# Mutating a minibinder against the thrombopoietin receptor

The target is a bacterial protein listed as thrombopoietin receptor, possibly a single domain of it: MKTKADLDAIIPTLVELIRNNDHEIGESYYEQDEDGWGRCDDSTTNYLCYEEDGWLIEVTYECCGEWDNDPGDYWTPPSCDLRRAWGEVTEITATHYDEDIDEESEFSEEDVNKLWIALDEELKDIA

The starting binder has 72 residues: MTMAARYRIYKRAGGKLSKDEFERRFNAEAAEWIERARAERRERVGSTKPFSPSKIRYIAYEAFKEFIRRLQ

Folding the sequences together gives this model.
């Protein structure tokens, strides 16, 4: 008898994977409008996929940076230095395919939420 | 997502191309999406920095979802 696939069992693996993922950090810039210069901070969507042993776990998350932007002056070129970065999970899809019985499993909201919280915690400080 | 996983999903959704032809067409479309994203960022922010692998994979993921949607 096969045991049911257990999402909790792979959470530590997924945490390590997101920790080591090459995050794209949103950039910021100055934009002029009718009222003067305003700072615009972008976020950038990132993706992590875990595909092992019948698992297909897909995570999208937004990454933002807090930047020190200096427009420079006549003598000093512009500069842009990252002060910190963080991320936030926006979507998780989790399925498991058992090829022996040709059956695909999905997971409860509770189980997916445990994964969501664990990944959010790991993303709190990524630079 | 591996290309093998993409092809399995494509066939399950009713796709009819061979694996090799699917890969060629999907890779061409994904490259187009990536270049469009690069051009848009260059225009909006002025950056020419390469995307990270994570961002590239995200763009490919979105391109794949659209590729599958068009089978309907």

The site has two parts. The target's loops present Asn21 and the acidic Asp22, Glu24, Glu27 and Asp42, while its strands offer Tyr29, Thr45, Asn46, Tyr47, Glu51 and Thr60. The binder's third helix spans both parts, its second helix lies by target Tyr29 and Asp42, and its N-terminal region reaches target Glu51.

All structures and outcomes here come from computational prediction, and none is measured. Each design is compared with the template, meaning the best design so far.

## Y58K

Does Y58K, in helix 3, improve the binder's predicted affinity? No, it drops. The binder's Tyr58 rests against target Thr45, Asn46, Tyr47 and Thr60, and with lysine there the binder cannot be placed reliably. A flexible, charged chain is probably a poor substitute for a broad ring on these strands.

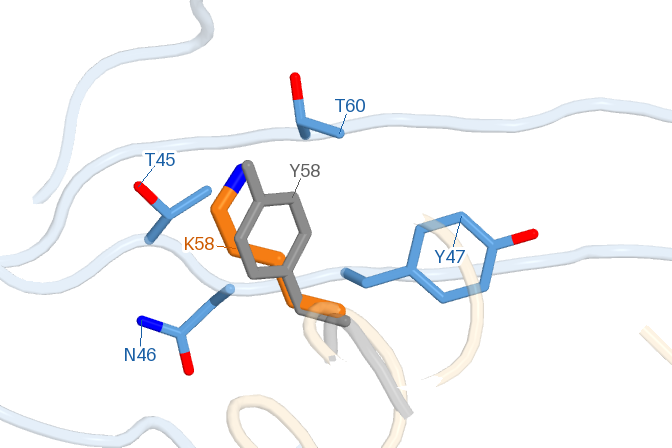
Y58K laid onto the template's pose near target Thr45, Asn46, Tyr47 and Thr60, with the old side chain gray, the new one orange and target residues blue. Each close-up shows one of several predicted models, with close polar atoms joined by dashes; the discussion ignores those that don't recur across predictions.

## P50Y

For modelled binding, is P50Y, in the loop before helix 3, an upgrade or a downgrade? Neither; it is a sideways move, and the template stays. Binder Pro50 only grazes target Glu24, and tyrosine finds no lasting partner, so the extra bulk seems to go unused.

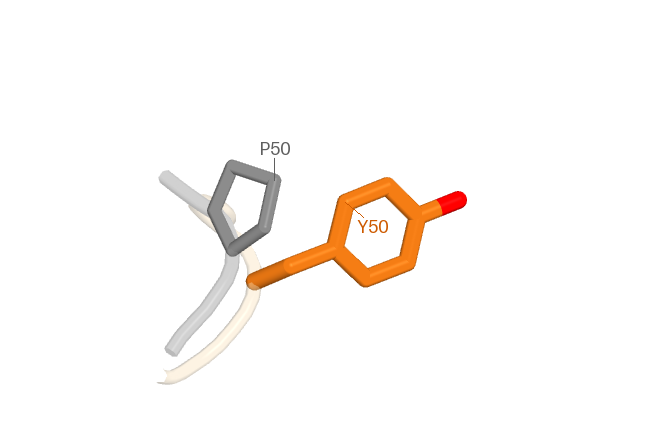
P50Y, with no target residue close enough to draw.

## R44E

Is R44E, in helix 2, expected to increase affinity? No, a decrease is expected. Binder Arg44 lies against target Tyr29 and forms a salt bridge with target Asp42. Glutamate leaves the docking uncertain, plausibly because it puts a negative charge opposite another.

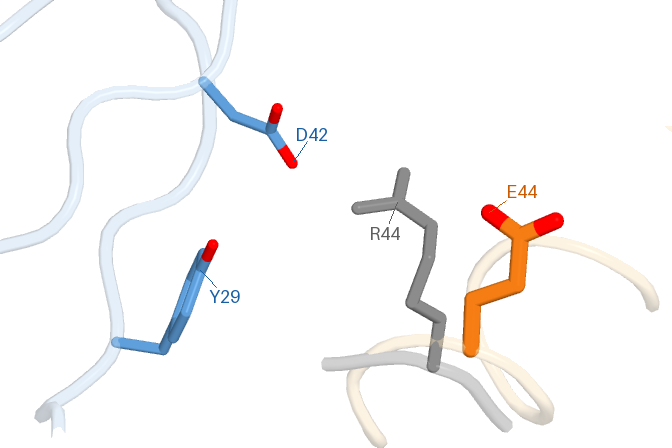
R44E beside target Tyr29 and Asp42.

## R8S

Does R8S, in helix 1, raise predicted binding? It doesn't; it lowers it sharply. Binder Arg8 makes a salt bridge to target Glu51, and the variant has no dependable bound position. Serine is short and uncharged, so the likely cost is an anchor on that strand.

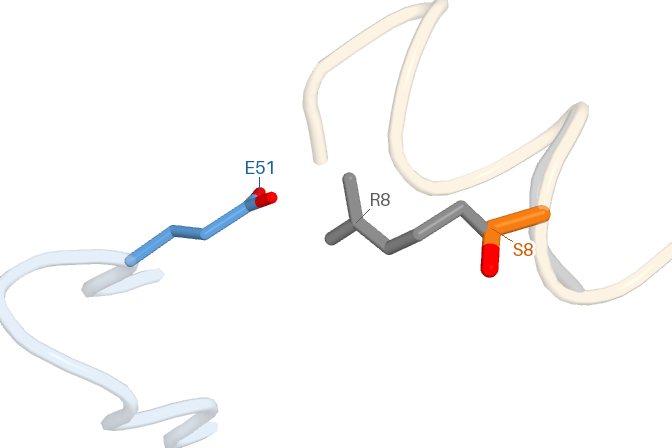
R8S laid onto the template's pose, with target Glu51.

## R44K, S54A and Y58K

Is R44K in helix 2, with S54A and Y58K in helix 3, predicted to be beneficial, detrimental or neutral? Strongly detrimental. In the template, these positions supply the salt bridge to target Asp42, hydrogen bonds to target Asn21, Asn46 and the Tyr47 backbone, and the ring lying on the strands. No convincing complex emerges after the change. Y58K already hurts alone, but the shares of the other two cannot be separated.

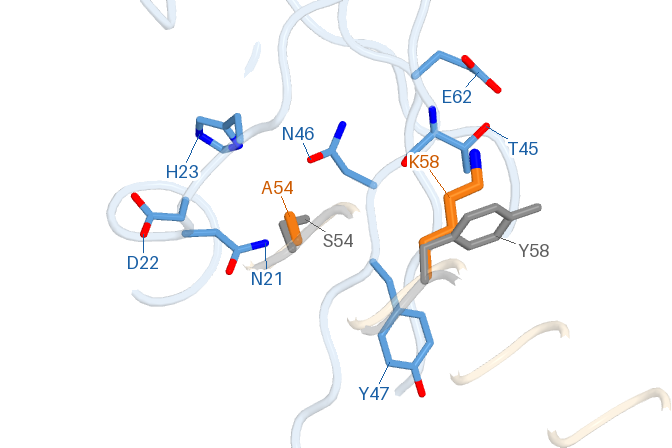
S54A and Y58K laid onto the template's pose, near target residues including Asn21, Thr45, Asn46 and Tyr47.

## S54V

Does S54V, near the start of helix 3, improve computed affinity? No, it falls. Binder Ser54 hydrogen-bonds to target Asn21, Asn46 and the backbone of Tyr47, whereas the valine variant's placement is unclear. Valine has no hydroxyl and adds a branch, which probably suits this polar niche poorly.

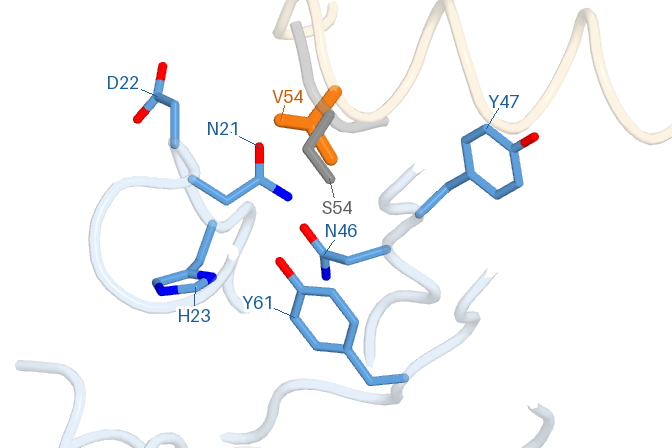
S54V among target residues including Asn21, Asp22, Asn46 and Tyr47.

## R44Q

Is R44Q an upgrade or a downgrade for predicted binding? A downgrade. Glutamine cannot reproduce the arginine's salt bridge from helix 2 to target Asp42, and the binder's position again becomes doubtful. Since a neutral replacement also hurts, repulsion is unlikely to be the whole story of R44E. Arginine's charge, or its reach across target Tyr29, seems to matter.

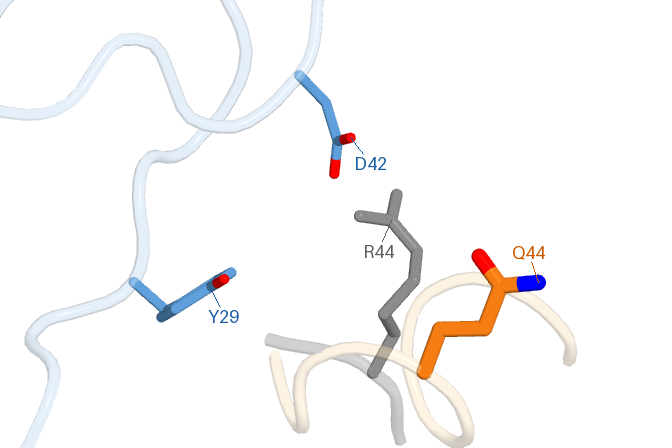
R44Q with target Tyr29 and Asp42.

## Y61V

Should we expect Y61V, further along helix 3, to increase affinity? No, little change is expected, and the mutation is not kept. Binder Tyr61 touches target Tyr47 and Thr60, while valine reaches only Tyr47. Binder Tyr58 also loses some packing, yet a ring at position 61 appears dispensable.

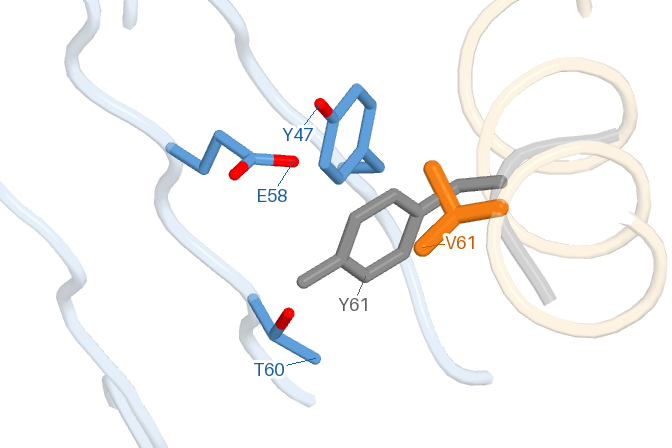
Y61V facing target Tyr47, Glu58 and Thr60.

## A30L, S54A and K55Q

Does A30L in helix 2, together with S54A and K55Q in helix 3, raise modelled binding? No, the trio lowers it. Binder Ala30 has no consistent target contact, Ser54 makes its hydrogen bonds, and Lys55 leans on target Glu24. The variant gives no trustworthy arrangement to inspect. Losing the serine hydroxyl is a reasonable suspect, though this design does not isolate it.

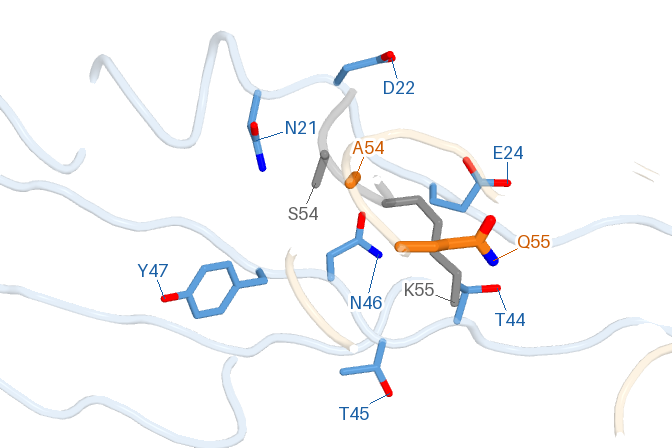
S54A and K55Q near target residues including Asn21, Glu24, Thr44 and Asn46.

## K55A

Which word fits the prediction for K55A: beneficial, detrimental or neutral? Neutral, so the template keeps its lysine. Alanine still touches target Glu24 from helix 3. Despite that acidic neighbour, the lysine's charge seems to add little in this template.

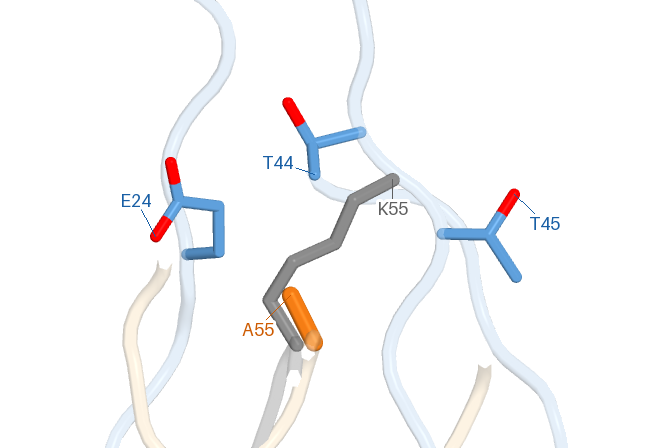
K55A beside target Glu24, Thr44 and Thr45.

## F51L, R57S and Y61L

Does the loop mutation F51L, with R57S and Y61L in helix 3, improve predicted affinity? No, it declines. In the template, binder Phe51 brushes target Glu24, binder Arg57 hydrogen-bonds to target Asn21, and binder Tyr61 meets target Tyr47 and Thr60. The variant cannot be docked with confidence, and no single mutation can take the blame.

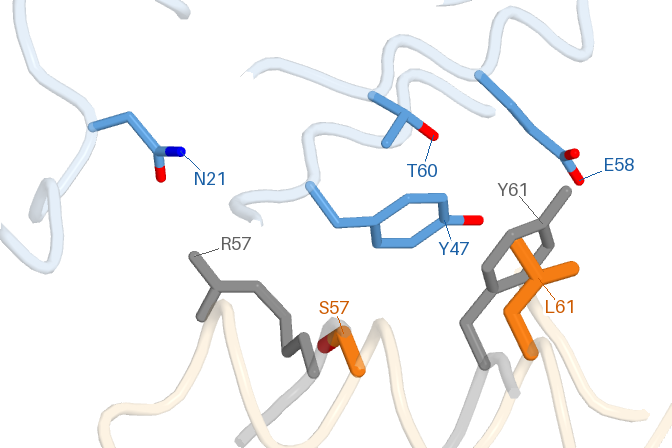
Y61L and R57S with target Asn21, Tyr47, Glu58 and Thr60.

## P53K

Is P53K, at the start of helix 3, an upgrade or a downgrade for computed binding? A large upgrade, and this design becomes the template. Binder Pro53 simply rests against target Asp22. Lysine keeps that contact and adds a hydrogen bond to Asp22 through its own backbone, while binder Ser54 gains a backbone-to-backbone bond with the same residue.

Proline lacks a backbone NH, so the gain may owe more to freeing that donor than to lysine's charge. It comes despite losses elsewhere, including the bond from binder Arg57 to target Asn21.

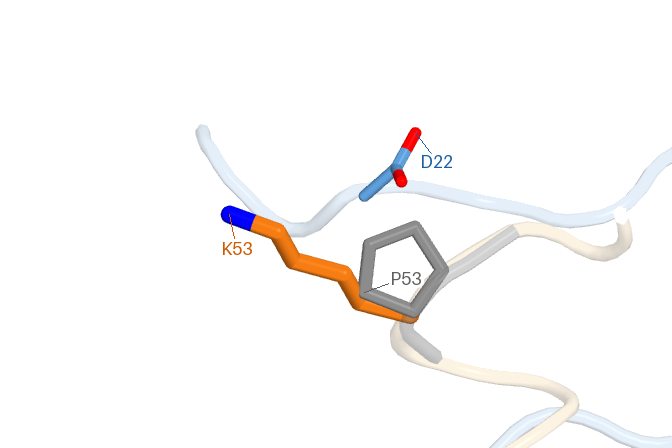
P53K next to target Asp22.

## F51L

Is F51L alone expected to increase the new template's affinity? No, a large decrease is expected. Binder Phe51 makes only a glancing contact with target Glu24, yet with leucine no reliable complex forms in the prediction. The contacts do not explain this. Perhaps the ring supports the loop leading into helix 3.

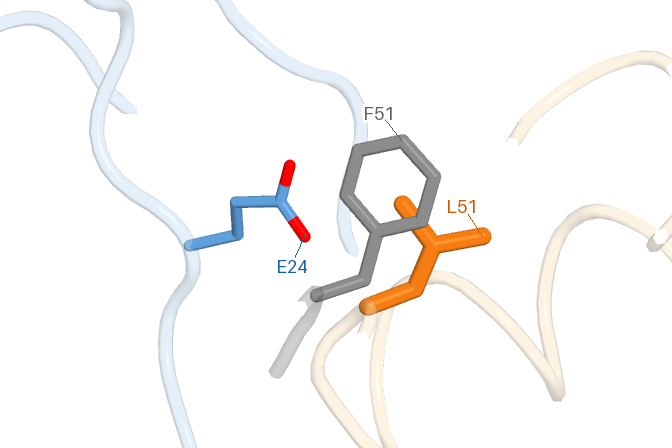
F51L near target Glu24.

## R57E

Does R57E, in helix 3, raise predicted binding? It does, and it joins P53K in the template. Both arginine and glutamate lie against target Tyr47. Elsewhere, binder Val45 regains contact with target Glu27, and binder Lys53 loses its packing on target Asp22. These shifts offer no clear cause, though glutamate might ease repulsion among the helix's positive residues.

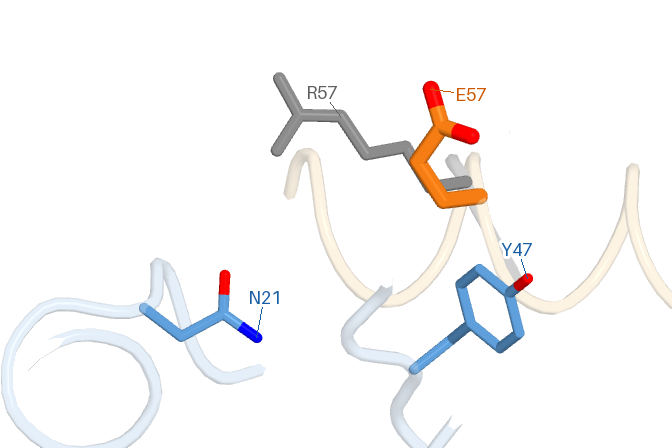
R57E with target Asn21 and Tyr47.

## E57F

Is E57F, at the same position, beneficial, detrimental or neutral for modelled binding? Detrimental, so glutamate stays. Phenylalanine also sits against target Tyr47, and the two packing shifts seen with R57E reverse. Pairing aromatic rings apparently does not make up for whatever the glutamate provides.

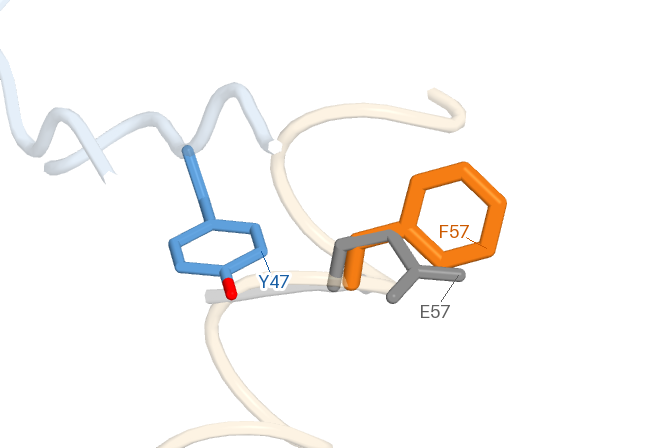
E57F against target Tyr47.

## T2S, K55R and Y61A

Does T2S near the N-terminus, with K55R and Y61A in helix 3, improve predicted affinity? Yes, it improves, and all three enter the template.

Binder Ser2 keeps threonine's hydrogen bonds to target Glu51, without the packing. Binder Lys55 touches target Glu24 and, in the outgoing template, hydrogen-bonds to target Thr44; arginine lies against both and bonds to the backbone of target Thr45. Binder Ala61 still meets target Tyr47 but gives up target Glu58 and Thr60, and binder Val45 and Ser47 let go of target Glu27. The arginine's new bond could contribute, but the credit belongs to the group.

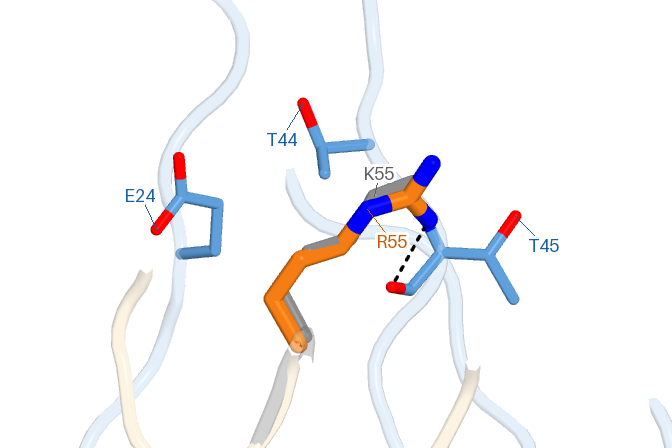
K55R with target Glu24, Thr44 and Thr45.

## S52N, S54Y and Y58Q

For computed binding, is S52N in the loop, plus S54Y and Y58Q in helix 3, an upgrade or a downgrade? A steep downgrade. Binder Ser52 has a web of hydrogen bonds with target Asp22 and Glu24, while asparagine bonds only to Glu24. Binder Tyr54 leaves target Asn46 and Tyr47 for Asn21 and Asp22, and binder Gln58 misses target Thr60.

The salt bridge from binder Arg41 to target Glu24 also goes, as does the backbone bond from binder Lys53 to target Asp22. Together the mutations seem to unsettle the middle of the interface.

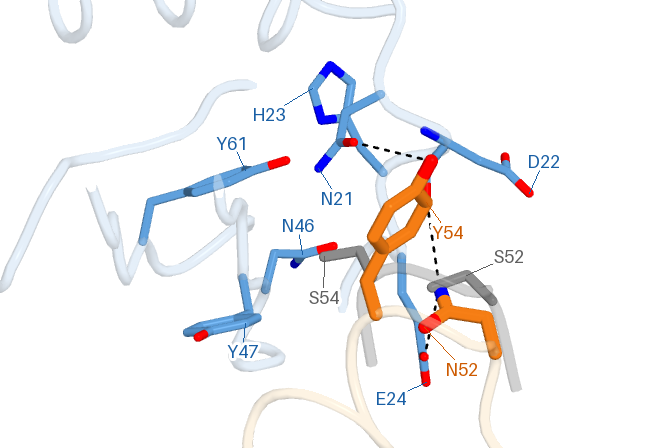
S54Y and S52N among target residues including Asn21, Asp22, Glu24 and Asn46.

## S52H

Is S52H, just before helix 3, expected to increase affinity? No, it is expected to stay about level, and serine remains. Like serine, histidine hydrogen-bonds with target Asp22 and Glu24, and it also engages target His23. One polar network apparently substitutes for another.

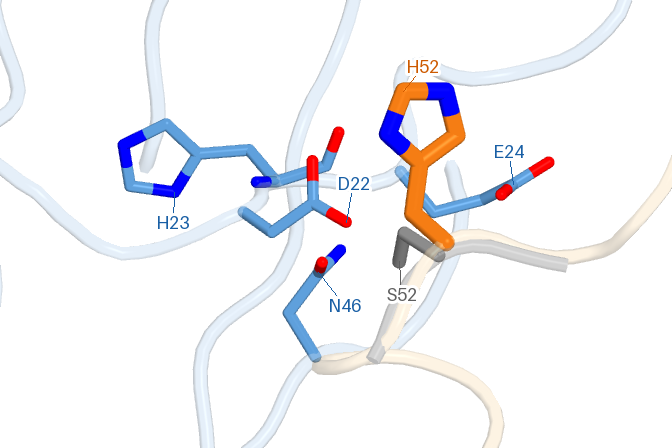
S52H with target Asp22, His23, Glu24 and Asn46.

## Y58H

Does Y58H raise predicted binding? It doesn't; it weakens it. From helix 3, histidine keeps the tyrosine's contacts with target Thr45 and Tyr47 but not Thr60, and binder Arg55 loses its bond to the target's Thr45 backbone. The smaller ring probably covers too little of the strands.

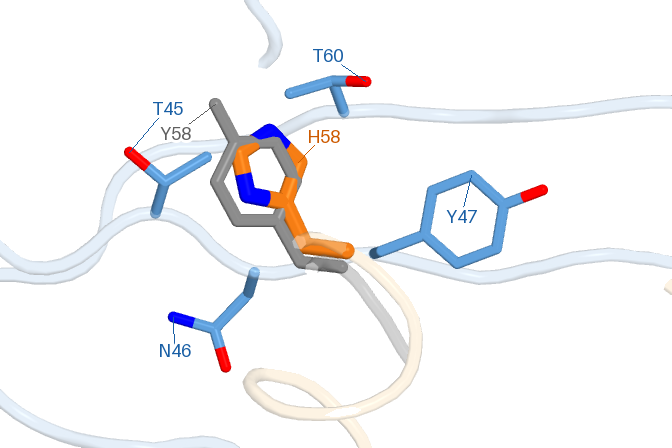
Y58H over target Thr45, Asn46, Tyr47 and Thr60.

## T2S, P53K, K55R, R57E and Y61A together

The best design carries these five mutations and is predicted to bind far better than the start, with a confidently modelled interface: MSMAARYRIYKRAGGKLSKDEFERRFNAEAAEWIERARAERRERVGSTKPFSKSRIEYIAAEAFKEFIRRLQ

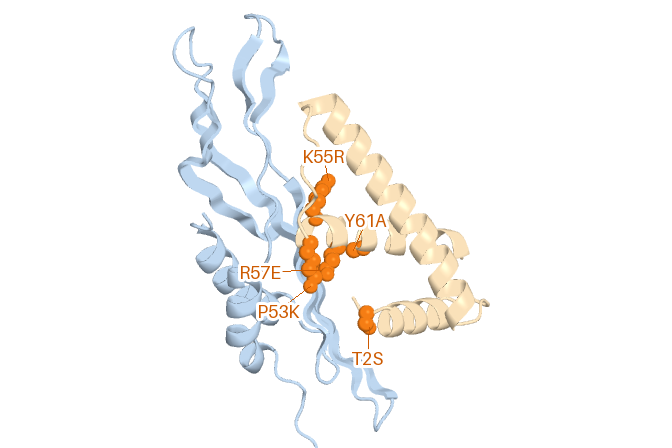
The whole final complex, with the target pale blue, the binder pale orange and side chains that differ from the start as orange spheres.

## What this target wants from a binder

The predictions favor an interface built around the binder's third helix and the loop before it. Position 53 does much better with lysine than proline, probably because its backbone can then bond to target Asp22. Position 54 favors a small hydrogen-bonding serine beside target Asn46 and Tyr47, and position 58 a tyrosine spanning target Thr45, Tyr47 and Thr60. At position 52, either serine or histidine serves to engage the target's acidic loop.

Further out, the predictions favor arginine at binder position 44, paired with target Asp42, and at position 8, although that residue's initial salt bridge to target Glu51 is not among the final contacts. Binder Phe51 is worth keeping despite its slight contact. Glutamate is preferred at 57, so an acidic target does not call for positive charge everywhere. Binder Ser2, Arg55 and Ala61 are favored as a set, and positions 50, 55 and 61 each tolerate the single substitution tried.

The changes to avoid, by these predictions, are removing the binder's Arg8 or Arg44, swapping Phe51 for leucine, restoring proline at 53, putting a bulky or nonpolar residue at 54, and trading Tyr58 for a smaller ring or a flexible chain.